Client: The target is the glutathione-dependent formaldehyde-activating protein, GFA, from Gammaproteobacteria.

Target sequence: MQGKCLCGNTEFSCDVSTTPLKIYQCHCSLCKKQSGSSANSATIIEATHFQWTKRHNIKIWKKPTGFSAHFCGECGCPVPNDFAGKYVWIPVGLLEMADRSVTVEVVANFCLSSKSDWHSIDSEAANFEGLPSFKEVLALLS

Starting minibinder sequence: VREVPPEFPEDEVEGYVVVLAEDVDDLDRIYAEVPEDFIRYFLFGGSAGIALRIPREAYERLVQ

Consultant: The structures are computed, and every effect on binding is a prediction drawn from them, not a measurement.

Client: Is the binder's F44Y mutant predicted to improve on the starting sequence?

Consultant: No, it is roughly equal. Phe44, in the binder's second strand, rests against the target's Phe134. Tyrosine adds a hydroxyl and lies against the target's Phe67 instead. Trading one aromatic partner for another may explain the even result. The starting design remains the parent sequence, on which the next mutant is built.

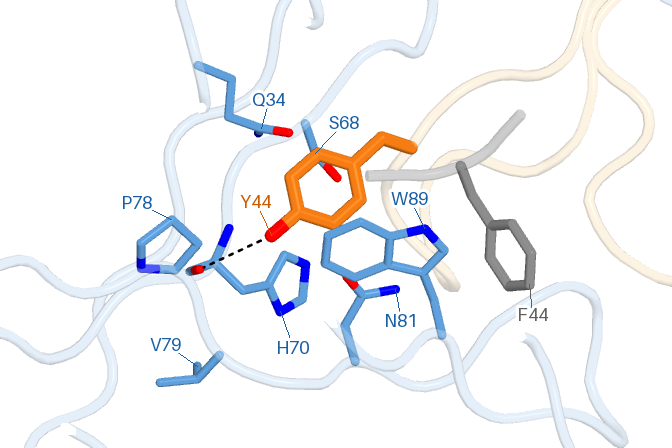
F44Y, with the old side chain gray, the new one orange, and target residues including Gln34, Ser68 and Trp89 blue. Dashes in these pictures mark polar contacts in a single prediction; the discussion ignores those that don't recur across predictions.

Client: Describe the predicted binding consequence of L43H.

Consultant: None. Leu43, in the same strand, sits against the target's Tyr24, Phe110 and Leu131. The more polar histidine only grazes Tyr24 and Leu131, while the backbone of binder Ser47 gains a hydrogen bond to target Asn81, perhaps offsetting the lost packing. The parent sequence is unchanged.

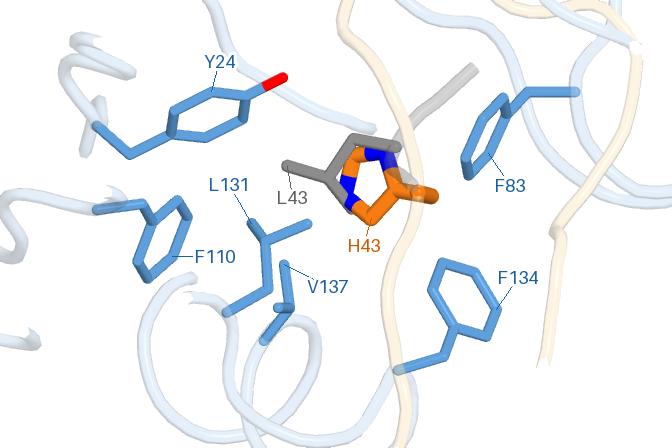
L43H, with target residues including Tyr24, Phe110 and Leu131.

Client: Does V4D reduce the binder's predicted affinity for the target?

Consultant: Yes, it reduces it greatly. Val4, in the binder's N-terminal loop, leans on the target's Thr65. With aspartate there, the binder cannot be placed reliably, so its new contacts are unknown. A charged group may be costly where a small nonpolar one fits. Val4 stays.

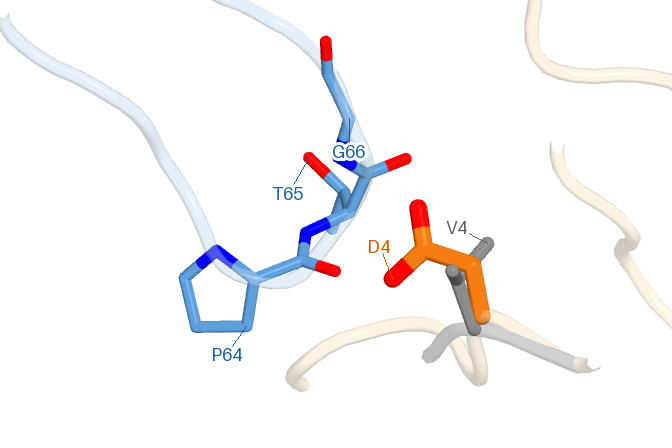
V4D laid onto the parent's pose, with target Pro64, Thr65 and Gly66.

Client: Is A48R expected to be an improvement on the parent sequence?

Consultant: No, a large step backward. Ala48, in the binder's third strand, only brushes the target's Asp82 and Ala84, and the arginine mutant has no dependable bound arrangement. Its length or positive charge may be unwelcome, but there are no contacts to confirm either. The substitution is dropped.

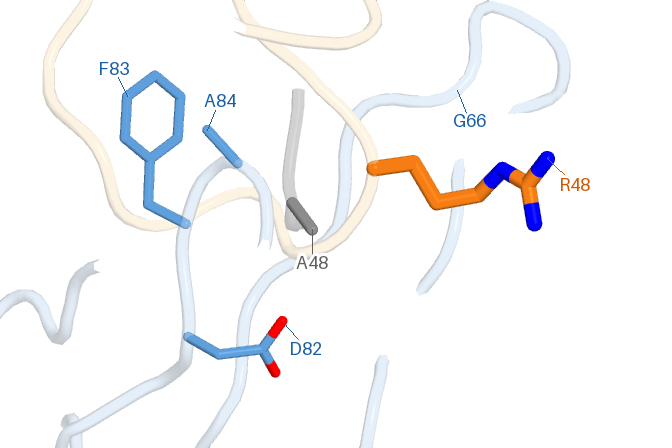
A48R, with target Gly66, Asp82, Phe83 and Ala84.

Client: What is the predicted effect of V4F on binding?

Consultant: Decline, and a steep one. Valine's contact with target Thr65 again gives way to an uncertain placement of the binder. Since a large nonpolar ring fares as poorly as a charge, the position probably needs something both compact and nonpolar. Valine is retained.

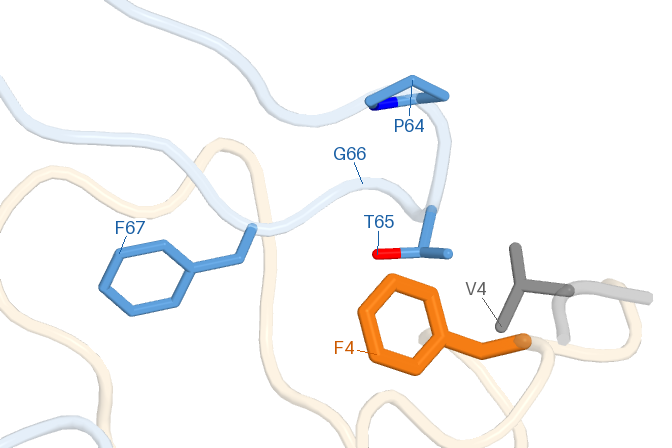
V4F, with target Pro64, Thr65, Gly66 and Phe67.

Client: Does Y31E lower the modelled affinity?

Consultant: No, it raises it. Tyr31, in the binder's first helix, lies against the target's Lys135, and glutamate turns that contact into a salt bridge. A carboxylate likely suits the lysine's positive charge better than an aromatic ring does. This mutant becomes the parent sequence.

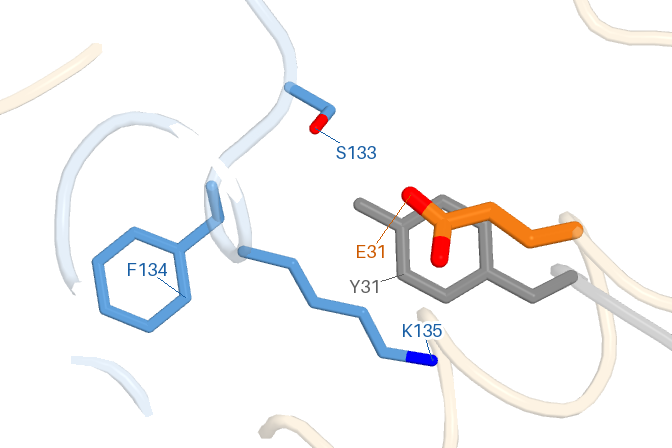
Y31E, with target Ser133, Phe134 and Lys135.

Client: Is G45A predicted to improve on this new parent?

Consultant: No, it is about level. Gly45, in the binder's second strand, hardly reaches the target's Trp89, whereas alanine's methyl group settles against it. There seems to be room for a small side chain in this pose, but little reward. Glycine stays.

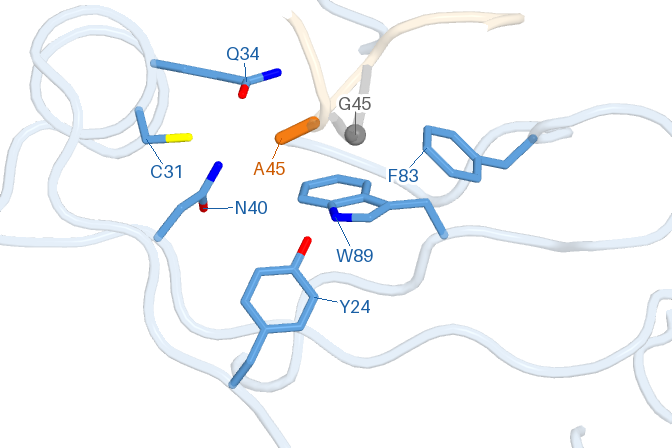
G45A, with target residues including Tyr24, Phe83 and Trp89.

Client: Give me a verdict on the computed binding effect of E31I.

Consultant: Decline. Isoleucine cannot keep the salt bridge to target Lys135 and finds no lasting partner of its own. A new backbone hydrogen bond between binder Ala48 and target Gly66 apparently does not compensate. Glutamate is kept, and its lead over both tyrosine and isoleucine suggests that charge is what counts here.

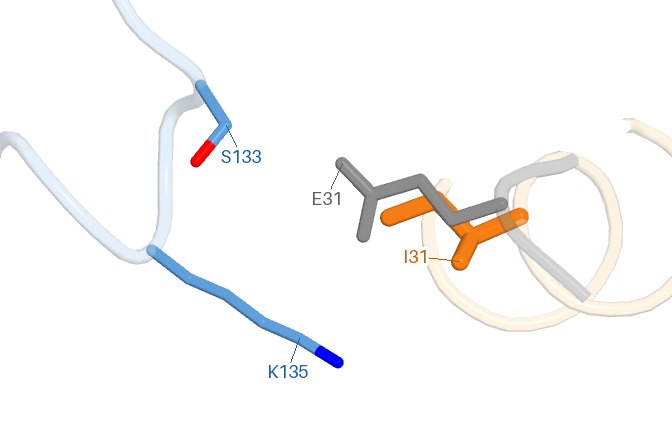
E31I, with target Ser133 and Lys135.

Client: Do L43H and A48E together reduce the predicted affinity?

Consultant: No, they raise it. Leu43 only skims the target's Leu131 in this parent, while His43 nestles against the target's Leu30, Gly66 and Phe67. Ala48 has glancing contact with target Gly66 and Ser68, while Glu48 lies along target Lys62 and forms a salt bridge with it. Binder Asp23 also meets target Ala84.

A nearby lysine would fit arginine's poor showing at position 48. Still, A48E is not tested alone, and L43H is neutral on a different parent, so neither takes sole credit. Both enter the parent sequence.

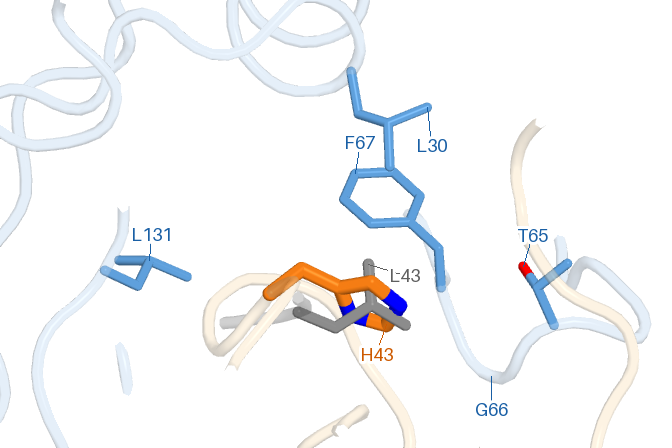
L43H in the double mutant, with target Leu30, Thr65, Gly66, Phe67 and Leu131.

Client: Is V24E a predicted improvement on that parent?

Consultant: No, a step backward. Val24, in the binder's first helix, tucks against the target's Tyr87 and Phe134 and shares a backbone hydrogen bond with target Ala84. Glutamate exchanges these for a salt bridge to target Lys86. Binder Asp23 also leaves Ala84, though binder Phe8 gains contact with target Leu30. The charge pair seems worth less than the snug fit it replaces, so valine stays.

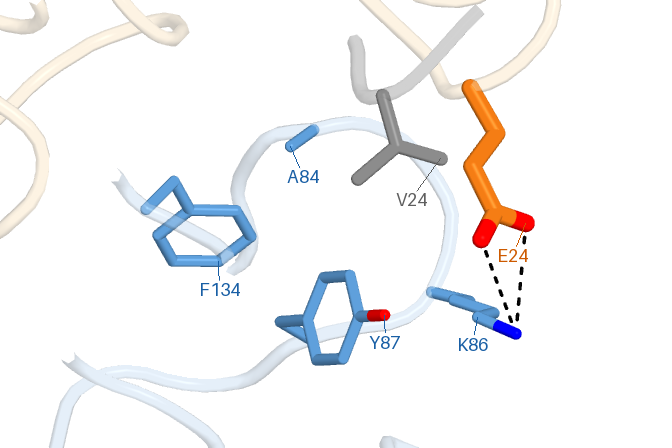
V24E, with target Ala84, Lys86, Tyr87 and Phe134.

Client: Sum up the expected binding consequence of F42L.

Consultant: Improvement. Both side chains, in the binder's second strand, make only faint contact with target Leu131, so local contacts do not explain it. Elsewhere, binder Phe8 meets target Leu30, binder Phe44 meets target Tyr24, and binder Ser47 gains a hydrogen bond to target Ser68, while binder His43 loses target Phe67. The smaller leucine may let the strand settle differently. It is carried forward.

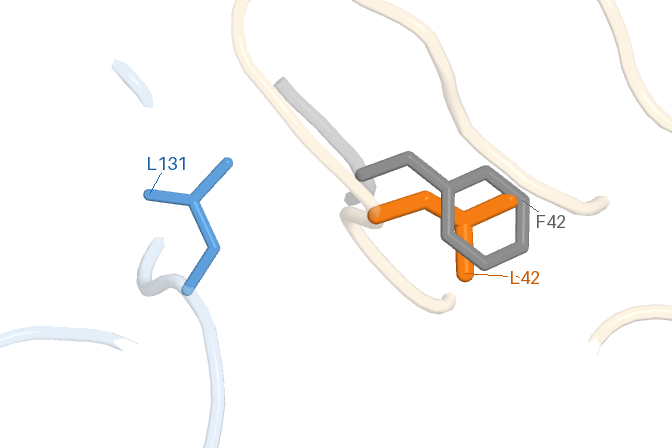
F42L, with target Leu131.

Client: Does G46S weaken the predicted binding?

Consultant: Yes, it weakens it. Gly46, at the end of the binder's second strand, lightly touches the target's Ser68, Asn81, Asp82 and Phe83. Serine presses against Ser68 and hydrogen bonds to its backbone, so the contacts do not account for the loss. Perhaps the position needs glycine's small size or backbone freedom. Glycine remains.

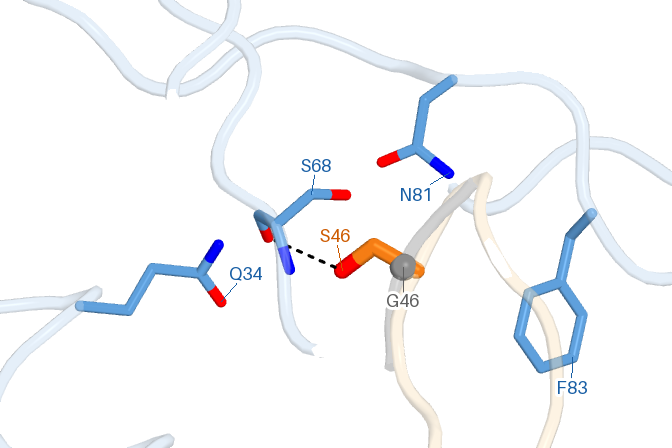
G46S, with target Gln34, Ser68, Asn81 and Phe83.

Client: Is the mutant with L20M and E48P predicted to improve on the parent sequence?

Consultant: No, it is a step back. In the binder's first strand, Met20 touches target Gly66 just as leucine does. Pro48 gives up the salt bridge to target Lys62 and makes a backbone hydrogen bond with target Ala84. Binder Gly45 loses a hydrogen bond to target Ser68, and binder Ser47 swaps bonds to target Ser68 and His70 for one to the backbone of target Asp82. The rigid, uncharged proline is the likelier cause, but it is not isolated. Neither substitution is kept.

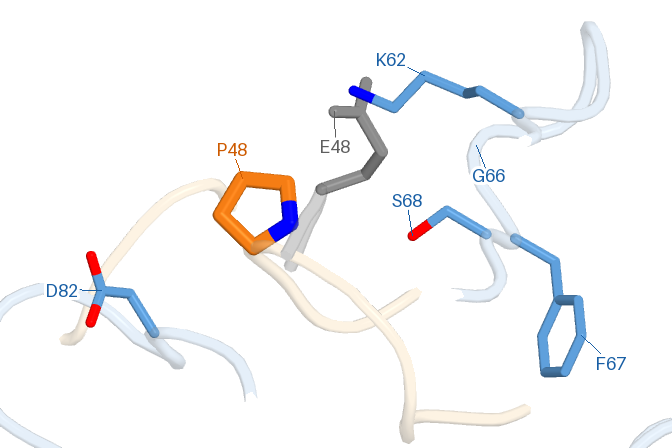
E48P in the double mutant, with target Lys62, Gly66, Phe67, Ser68 and Asp82.

Client: What verdict describes the modelled effect of S47H on binding?

Consultant: Decline. Ser47, in the loop between the binder's second and third strands, hydrogen bonds to the target's Ser68 and His70. Histidine still touches His70 but bonds to target Asn81 and Asp82 instead. Binder Val24 shifts from target Ala84 and Phe134 to Phe83, and binder His43 regains target Phe67. The larger ring seems to disturb a network that serine fits, so serine stays.

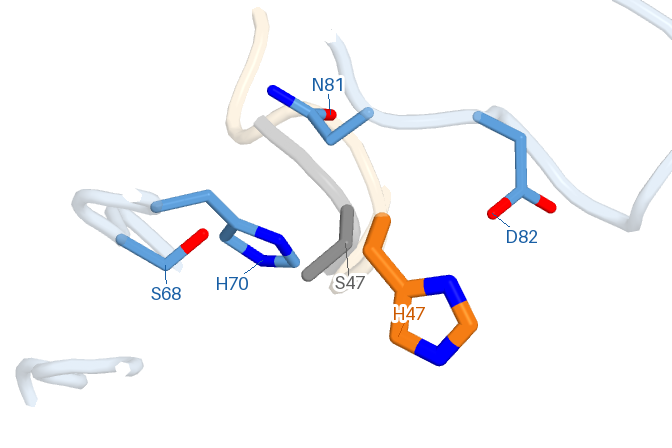
S47H, with target Ser68, His70, Asn81 and Asp82.

Client: Does G45P reduce the computed affinity?

Consultant: Yes, it reduces it. In this parent, the backbone of Gly45 hydrogen bonds with the target's Ser68. Proline merely grazes target Phe67 and Ser68. Binder Phe44 also loses target Tyr24, and binder Ser47 loosens its hold on target Ser68 and His70. Proline has no amide hydrogen and restricts the backbone, which plausibly breaks the pairing. It is not adopted.

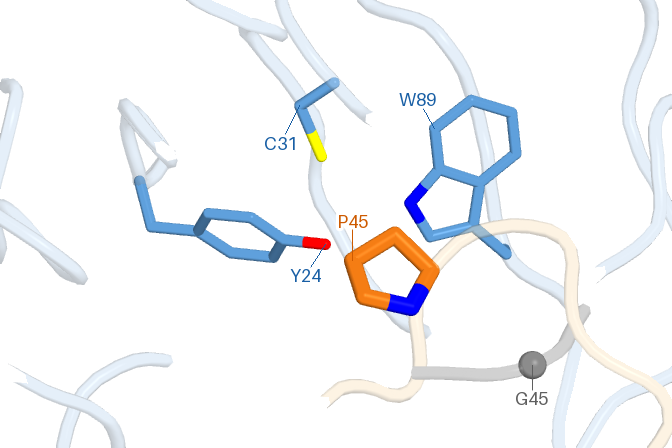
G45P, with the parent binder laid onto the new pose, and target Tyr24, Cys31 and Trp89.

Client: Is F8N expected to do better than the parent sequence?

Consultant: No, about the same. Phe8, in the binder's N-terminal loop, rests on the target's Leu30, while asparagine only brushes target Ser29. Binder Val24 also loses contact with target Tyr87. These contacts appear to contribute little, and the parent keeps Phe8.

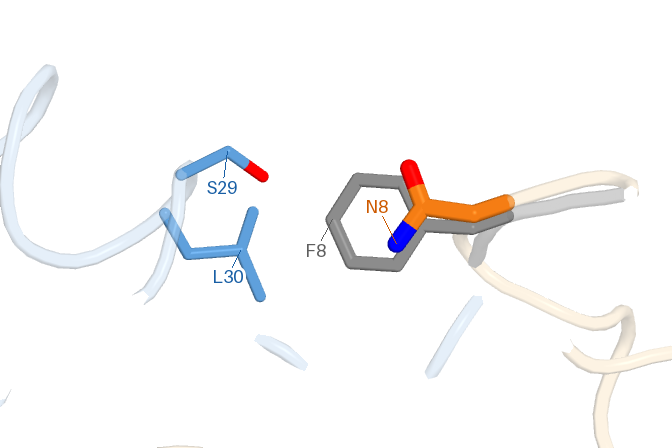
F8N, with target Ser29 and Leu30.

Client: What does E7M do to predicted binding?

Consultant: Decline. Glu7, in the same loop, lies against the target's Leu30, Lys63 and Thr65, with a salt bridge to Lys63 and a hydrogen bond to Thr65. Methionine keeps the packing and adds target Phe67, but loses both polar links, and binder Ser47 no longer rests against target His70. Extra nonpolar contact seems a poor exchange for the carboxylate. Glu7 stays.

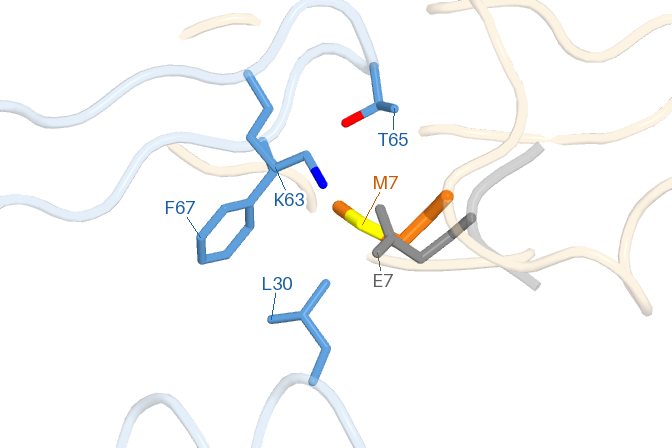
E7M, with target Leu30, Lys63, Thr65 and Phe67.

Client: Does P6A lower the expected affinity?

Consultant: No, it leaves it about as it is. Proline and alanine alike scarcely reach the target's Thr65, and this binder loop does not appear to depend on the ring's stiffness here. The parent sequence stands.

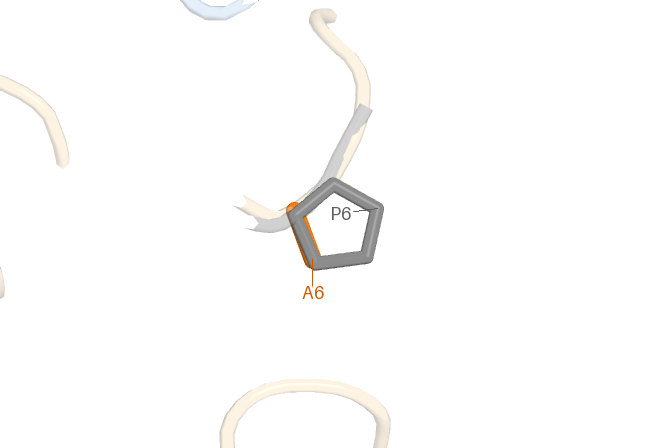
P6A, with no target residue close enough to be drawn.

Client: Is G45Y predicted to be an improvement?

Consultant: No, a step backward. Tyrosine lies against the target's Leu30, Gly66 and Phe67, but glycine's backbone hydrogen bonds to target Ser68 are gone. With alanine tolerated on an earlier parent and proline unfavorable, the position seems to need a small residue with its backbone free to bond. Glycine is retained.

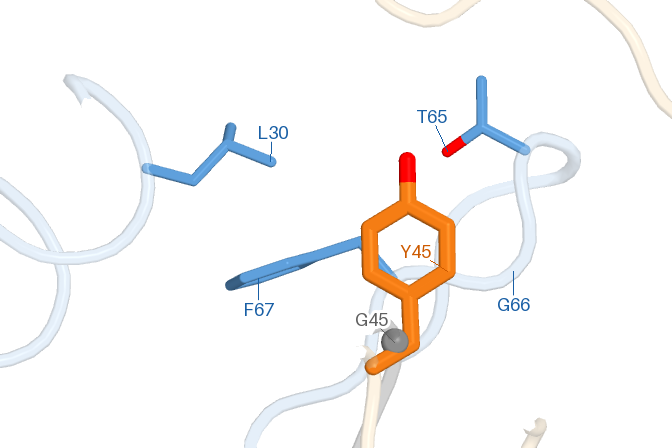
G45Y, with target Leu30, Thr65, Gly66 and Phe67.

Client: Which sequence comes out best overall?

Consultant: The one carrying Y31E, F42L, L43H and A48E. It is predicted to bind far better than the starting design, and its interface is modelled with confidence.

Final sequence: VREVPPEFPEDEVEGYVVVLAEDVDDLDRIEAEVPEDFIRYLHFGGSEGIALRIPREAYERLVQ

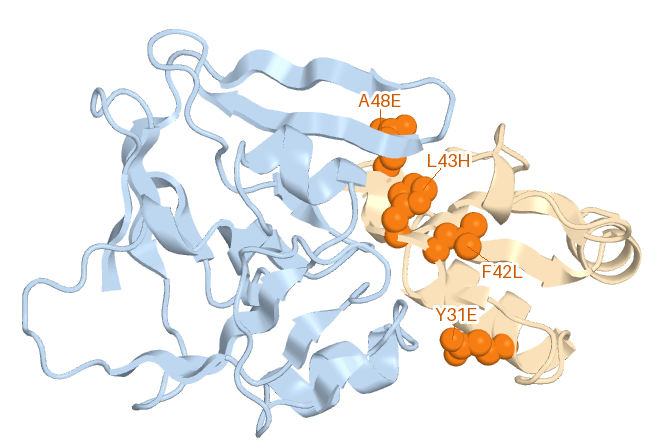
The whole final complex, with the target pale blue, the binder pale orange, and side chains that differ from the start as orange spheres.

Client: What does this target want from a binder?

Consultant: The predictions favor acidic side chains facing its lysines: binder Glu7 at target Lys63, binder Glu48 at target Lys62, and binder Asp28 and Glu31 at target Lys135. They also favor nonpolar cover for the target's aromatic patch of Phe83, Tyr87 and Phe134, supplied by binder Val24, Leu27, Phe44 and Ile50, although Leu27, Asp28 and Ile50 are never varied.

Near target Ser68 and His70, they prefer small binder residues: Gly45 for backbone pairing, Gly46 beside it, and Ser47 for hydrogen bonds. The binder's compact Val4 suits target Thr65. Binder Leu42 seems to help indirectly, His43 is favored in company with Glu48, and positions 6 and 8 tolerate the changes tried.

In the binder, the predictions argue most strongly against aspartate or a bulky ring at position 4 and arginine at 48. They also disfavor proline or tyrosine at 45, larger residues at 46 and 47, removing the carboxylate at 7 or 31, and giving up the nonpolar fit at 24 for a salt bridge.